Student: The target is bacterial serine acetyltransferase, or possibly one domain of it: MKLKEFIKVSNYRKIKSYKEILEYDKKFNASFLGESTFPKYLEKKLEWKTIEFYRKFQANQDNFWGKYYLKKIDNLEAKTGIHFEANPNIGKGLIIGHWGRIILNGNVKFGDNIFLTHGITIGRDVRGKRAGVPTIGNRVCIRANSTIVGNIIIGDDVLIAPNTFVNFDVPSHSVVIGNPATVHHKSNATEGHLGEII

The starting minibinder is: SDDEDNYFAENPDQLSPAQRREVADVDRLMEALAALHEDQGISISAPEWQALKARIEARAEEMAKDPLLRPVARFFLSALN

The predicted pose of the binder on its target:
Amino acid sequence: MKLKEFIKVSNYRKIKSYKEILEYDKKFNASFLGESTFPKYLEKKLEWKTIEFYRKFQANQDNFWGKYYLKKIDNLEAKTGIHFEANPNIGKGLIIGHWGRIILNGNVKFGDNIFLTHGITIGRDVRGKRAGVPTIGNRVCIRANSTIVGNIIIGDDVLIAPNTFVNFDVPSHSVVIGNPATVHHKSNATEGHLGEII
Amino acid sequence: SDDEDNYFAENPDQLSPAQRREVADVDRLMEALAALHEDQGISISAPEWQALKARIEARAEEMAKDPLLRPVARFFLSALN
Repeated sequence: MKLKEFIKVSNYRKIKSYKEILEYDKKFNASFLGESTFPKYLEKKLEWKTIEFYRKFQANQDNFWGKYYLKKIDNLEAKTGIHFEANPNIGKGLIIGHWGRIILNGNVKFGDNIFLTHGITIGRDVRGKRAGVPTIGNRVCIRANSTIVGNIIIGDDVLIAPNTFVNFDVPSHSVVIGNPATVHHKSNATEGHLGEII
Repeated sequence: SDDEDNYFAENPDQLSPAQRREVADVDRLMEALAALHEDQGISISAPEWQALKARIEARAEEMAKDPLLRPVARFFLSALN
């Protein structure tokens, strides 16, 4: 079986409204913490405020509120190091585990149910066959201090272990470890590493 | 809430507590304005939406008289147009 047959990029789901997406994000974050309802203390955390402003920006890209929410994100960046570069392409179900340096190129595309945390770079490769930015599928958990670069496809249900460097296509149902990285097949690779998927 | 970080000030340490509170208060009105439309379905042409917008504009214009607040005041006014 050829590698392309294992690599799937799930269809990007359209954002219906930020209210609906934020309610999904709340449930996703709560269940990740083992909670039945979204904890009140999370409402004030900079990780959550970033997600809240992001969803409002995402829903308002073509009107005056887009500039307003993008400014909130940019000012929060000075404290958190979370740089989204006005990226509008993150699906529903986002967790930011801890703020810190998180660099996302503005053109990277993500599916649904994504875990990001401190020390991550997801960015552009400027040369060679892989010049461009990644496309990332559904149910992808990217652990601390990992780097993902280039015009590559990360499939669905992929766990990127801490301190991992990825500049190659990753099949669905994989655990990726190290620098240089190795890829290991695992059904339900992200089970226990994300919130409840609805 | 009055002492929460100010998302719009470039140099928040240069603002007095009263200046930071004014920016935060206007920002809360901005979020309330957005919620009238998005959460409650109130048309942006509706009198209550326009009245709140006008309140925000008036406060932002008063803020603009203060040189330290002028950049953030201009941002609020620009976002409403």

Every structure and outcome discussed here is predicted by computation, not measured.

The first candidate changes the binder's D to S at position 5 and F to I at position 76. What happens?

Tutor: D5, in a loop, forms a salt bridge with target K79, while F76, in helix 3, grazes target Y68. The candidate ranks higher and becomes the template, the design that further mutations build on. Neither new residue holds a steady contact, but binder Y7 gains target K49, and the backbone at positions 8 and 9 hydrogen-bonds to target N75, while a few other contacts lapse. The loop may settle better, though neither mutation can be credited alone.

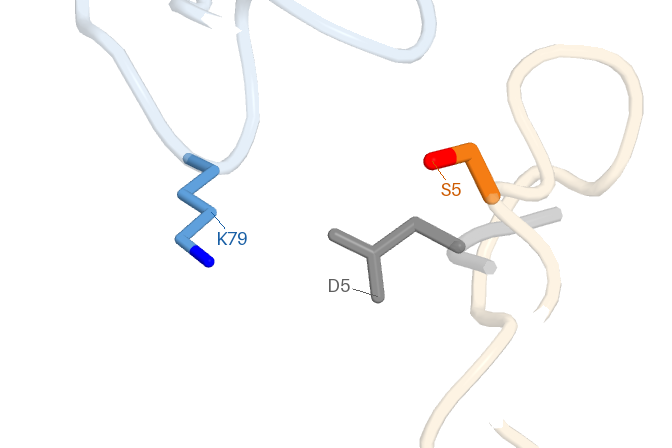
D to S at position 5 near target K79, with the old side chain gray, the new one orange and target residues blue. In every panel, a dashed line is a polar contact in that particular model; only those that persist from model to model count as bonds in the text.

Student: What about E to W at position 31?

Tutor: E31, in helix 1, forms salt bridges with target K56 and K72, hydrogen-bonds to Y69 and rests against Y68. Computed binding goes down sharply. No reliable pose emerges, probably because tryptophan is bulky and cannot pair with the lysines' charges.

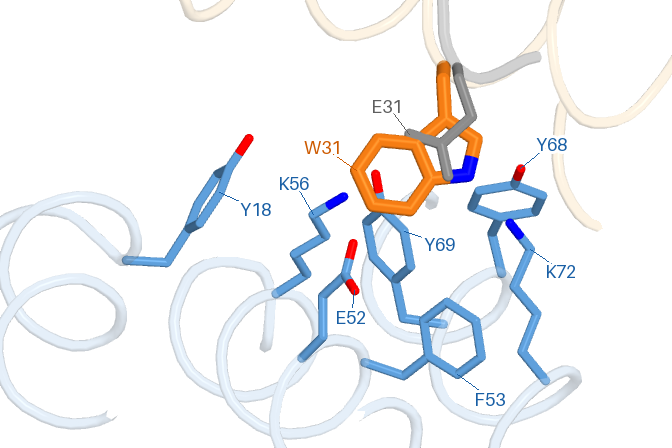
E to W at position 31, overlaid on the template's pose, with target residues including K56, Y68, Y69 and K72.

Student: And F to N at position 8?

Tutor: This loop phenylalanine lies against target Y68 and K71, and its backbone bonds to N75. The predicted effect is strongly negative. The binder's placement becomes uncertain, suggesting that a small polar amide cannot replace the ring's nonpolar contact.

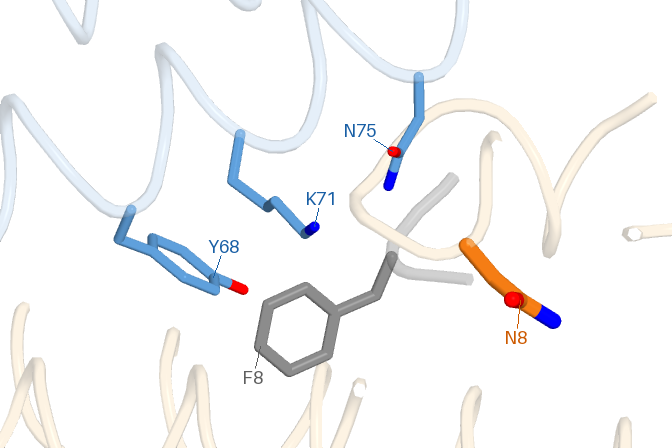
F to N at position 8, overlaid on the template's pose, with target Y68, K71 and N75.

Student: How does E to A at position 31 fare?

Tutor: The template's glutamate engages target K56, K72, Y68 and Y69. This candidate is inferior by the score. Alanine only brushes Y68. Since it adds no bulk, the lost salt bridges and hydrogen bond are the likely cost.

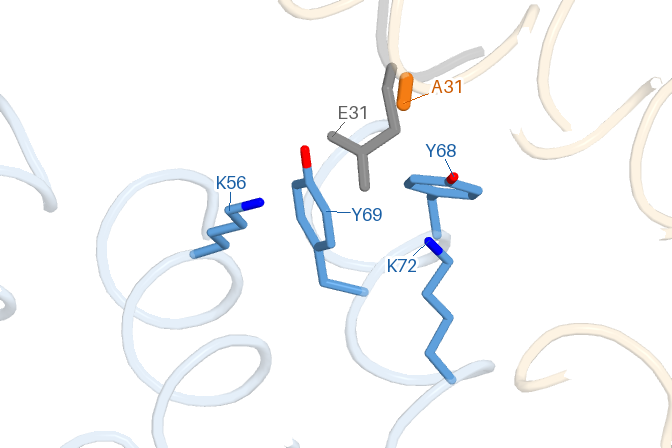
E to A at position 31, with target K56, Y68, Y69 and K72.

Student: What about A to Q at position 9 with E to F at position 31?

Tutor: Loop residue A9 bonds to target N75 through its backbone, and E31 holds the same lysines and tyrosines. The pair ranks far lower. There is no trustworthy pose to inspect. Losing the glutamate is a plausible cause, but the glutamine's share is unknown.

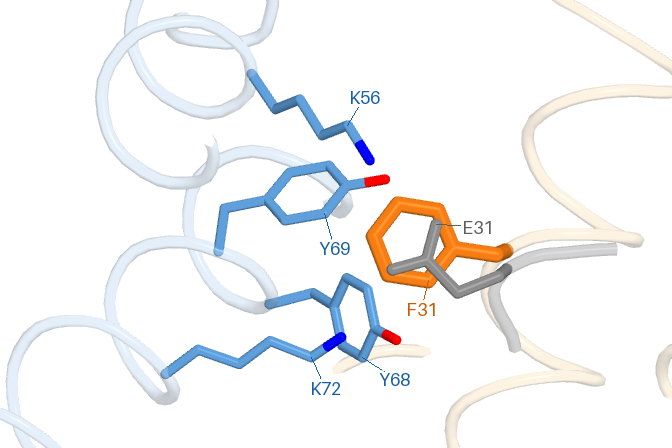
E to F at position 31, overlaid on the template's pose, with target K56, Y68, Y69 and K72.

Student: What does D to N at position 27 do?

Tutor: D27, in helix 1, hydrogen-bonds to target Y68 and forms a salt bridge with K72. The mutation is predicted to be very harmful, and the binder cannot be placed with confidence. Asparagine keeps the size and can still hydrogen-bond, so the negative charge seems to be what matters.

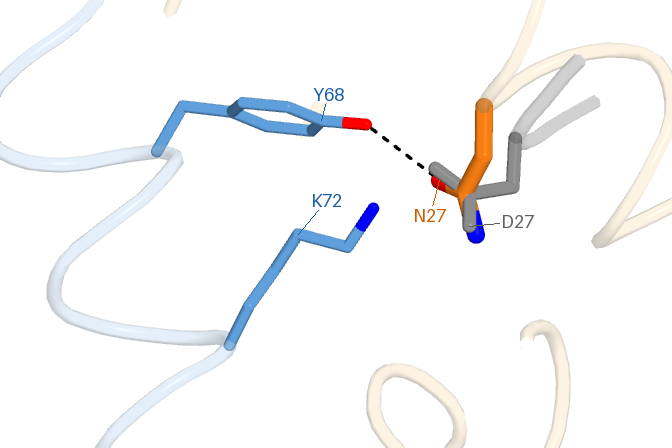
D to N at position 27, with target Y68 and K72.

Student: And F to L at position 8?

Tutor: The template's ring touches target Y68 and K71, with a backbone bond to N75. Computed binding goes up, and this becomes the template. Leucine keeps Y68 and N75 but meets K72 in place of K71. Given the asparagine result, the site appears to want a hydrophobic side chain, which need not be aromatic.

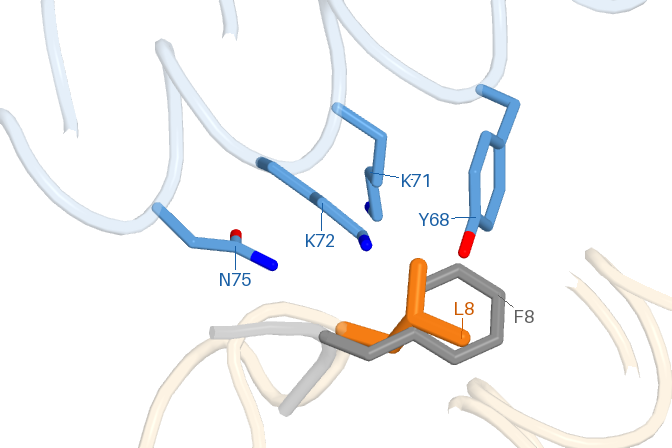
F to L at position 8, with target Y68, K71, K72 and N75.

Student: How about D to S at position 3 with E to I at position 31?

Tutor: Loop residue D3 has no lasting target contact, whereas E31 pairs with target K56 and K72 and bonds to Y69. The candidate is far inferior by the score. The binder adopts a different pose, with I31 against target F6 and S3 still free. The glutamate may help fix the binder's position, although this pair does not isolate it.

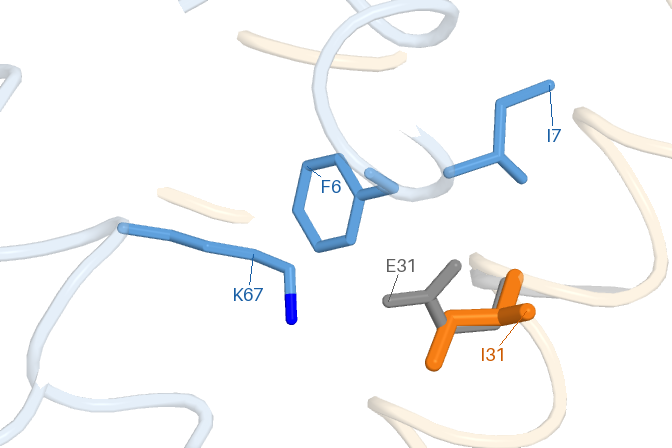
E to I at position 31, with the template overlaid on the new pose near target F6, I7 and K67.

Student: What follows from A to V at position 79?

Tutor: A79, in helix 3, only just reaches target F64. The predicted effect is positive, and valine joins the template. It nestles against target F64, W65, K67 and Y68, while binder S78 gains a backbone hydrogen bond to K67. The larger nonpolar group probably fills space beside this aromatic patch.

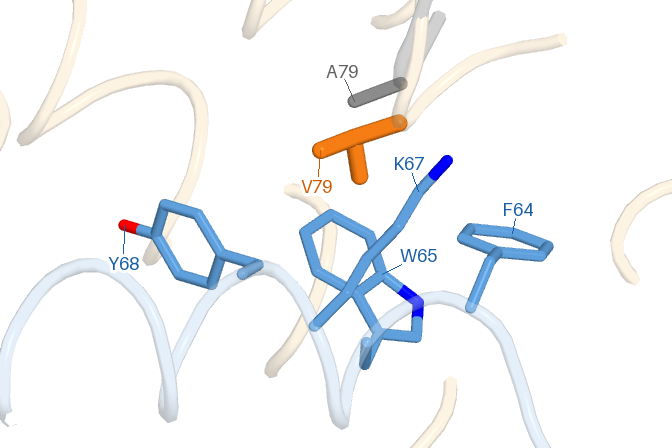
A to V at position 79, with target F64, W65, K67 and Y68.

Student: What about D to V at position 27 with F to E at position 75?

Tutor: D27 bonds to target Y68 and K72, and F75, in helix 3, leans on target Y68 and K71. Computed binding goes down steeply, with no dependable pose. One mutation removes a paired charge and the other puts a charge at a nonpolar contact, so either could be responsible.

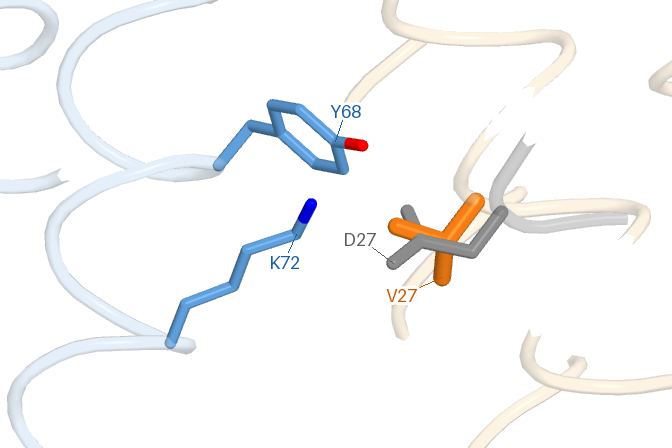
D to V at position 27, overlaid on the template's pose, with target Y68 and K72.

Student: And Y to N at position 7?

Tutor: This loop tyrosine sits among target K49, F53, K72 and L76, its backbone bonded to N75. The candidate ranks much lower. Asparagine retains only the backbone bond, presumably being too small and polar to cover the surface under the ring.

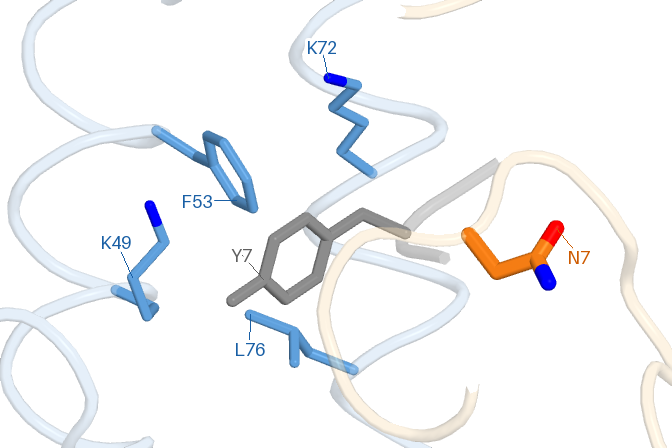
Y to N at position 7, with target K49, F53, K72 and L76.

Student: How does G to E at position 41 fare?

Tutor: G41 lies in a loop with no regular target contact. The mutation is predicted to be harmless but brings no gain, so the template stays. Glutamate finds no steady partner either, which may explain the tolerance.

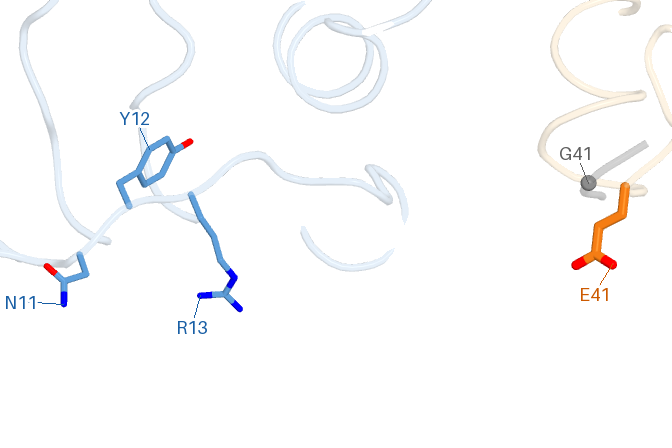
G to E at position 41, with target N11, Y12 and R13.

Student: What about E to D at position 10?

Tutor: Loop residue E10 forms a salt bridge with target K71. The candidate ranks about the same and is not kept. Aspartate preserves the bridge, so either acid seems to serve. The backbone bond to target N75 shifts from binder L8 to A9, and binder Y7 loses target L76.

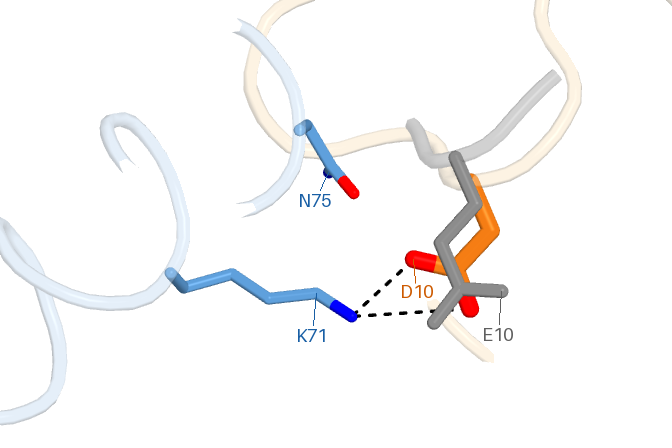
E to D at position 10, with target K71 and N75.

Student: What does M to F at position 30 do?

Tutor: M30, in helix 1, rests on target W65 and Y68. The predicted effect is negative. Phenylalanine touches both too, but binder V79 loses target Y68. Perhaps the rigid ring accommodates its neighbours less well than flexible methionine.

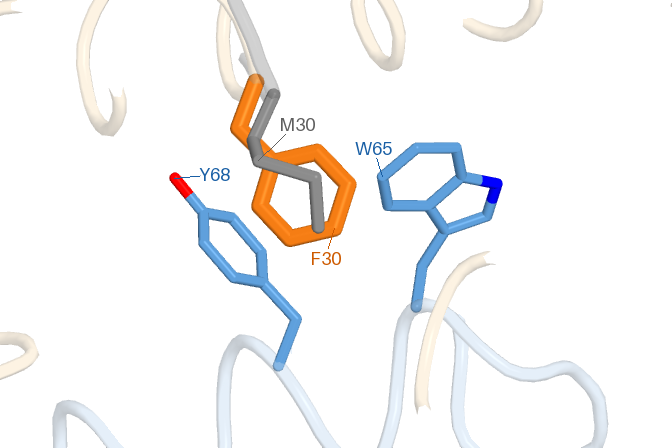
M to F at position 30, with target W65 and Y68.

Student: And D to E at position 3 with D to F at position 39?

Tutor: D3 has no stable partner, while D39, in helix 1, lies against target K19 and forms a salt bridge with it. The pair ranks lower. E3 stays free, and F39 touches K19 without the charge pairing. That loss may explain the drop, though the two mutations are not separated.

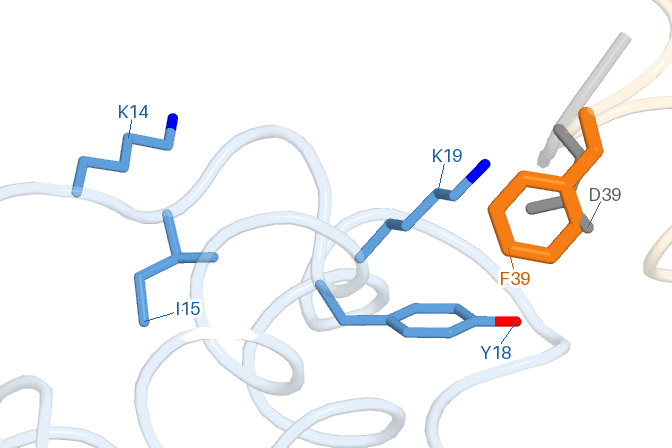
D to F at position 39, with target K14, I15, Y18 and K19.

Student: How about E to L at position 38?

Tutor: E38, in helix 1, contacts target Y18 and hydrogen-bonds to N60. The mutation is predicted to be helpful and enters the template. Leucine settles against target N60 and W65. Binder H37 gains a hydrogen bond to W65 and binder E31 adds packing against Y69, while binder M30 loses W65. A nonpolar side chain probably suits the tryptophan's surroundings better than an acid.

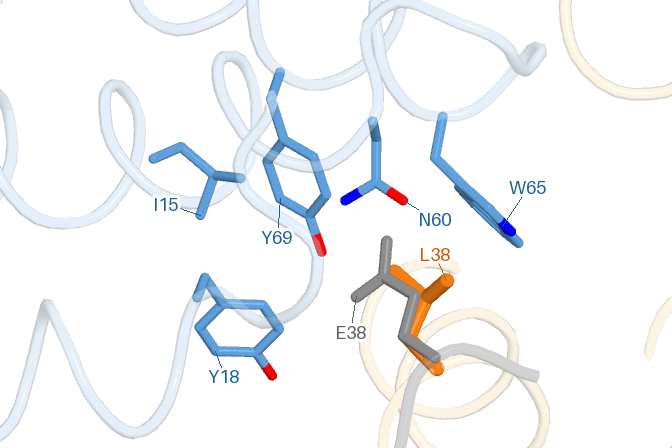
E to L at position 38, with target I15, Y18, N60, W65 and Y69.

Student: Which design is best overall?

Tutor: That latest template, which is far superior to the start by the score and has a confidently predicted interface. It carries S5, L8, L38, I76 and V79: SDDESNYLAENPDQLSPAQRREVADVDRLMEALAALHLDQGISISAPEWQALKARIEARAEEMAKDPLLRPVARFILSVLN

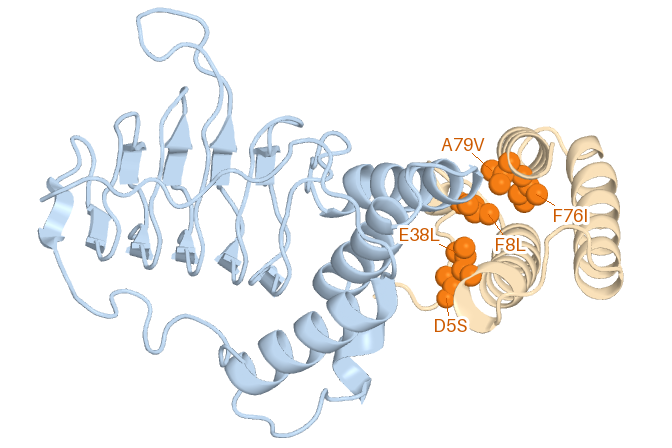
The whole final complex, with the target pale blue, the binder pale orange and side chains that differ from the start as orange spheres.

Student: So what does this target want from a binder?

Tutor: The predictions favor acids facing its lysines and nonpolar side chains covering its helical, aromatic surface. Binder D27 and E31 share target K72, with E31 also reaching K56 and Y69. In the binder's loop, they favor tyrosine at 7 and leucine at 8, both with backbone bonds to target N75. Around target F64, W65 and Y68, they favor methionine at 30, leucine at 38 and valine at 79. Binder L33, A34, W49 and F75 also cover that patch, though none is varied alone.

Binder positions 10 and 41 tolerate the acids tried. The things to avoid are removing the charge at 27 or 31, and possibly 39, putting a small polar residue at 7 or 8, and placing phenylalanine at 30.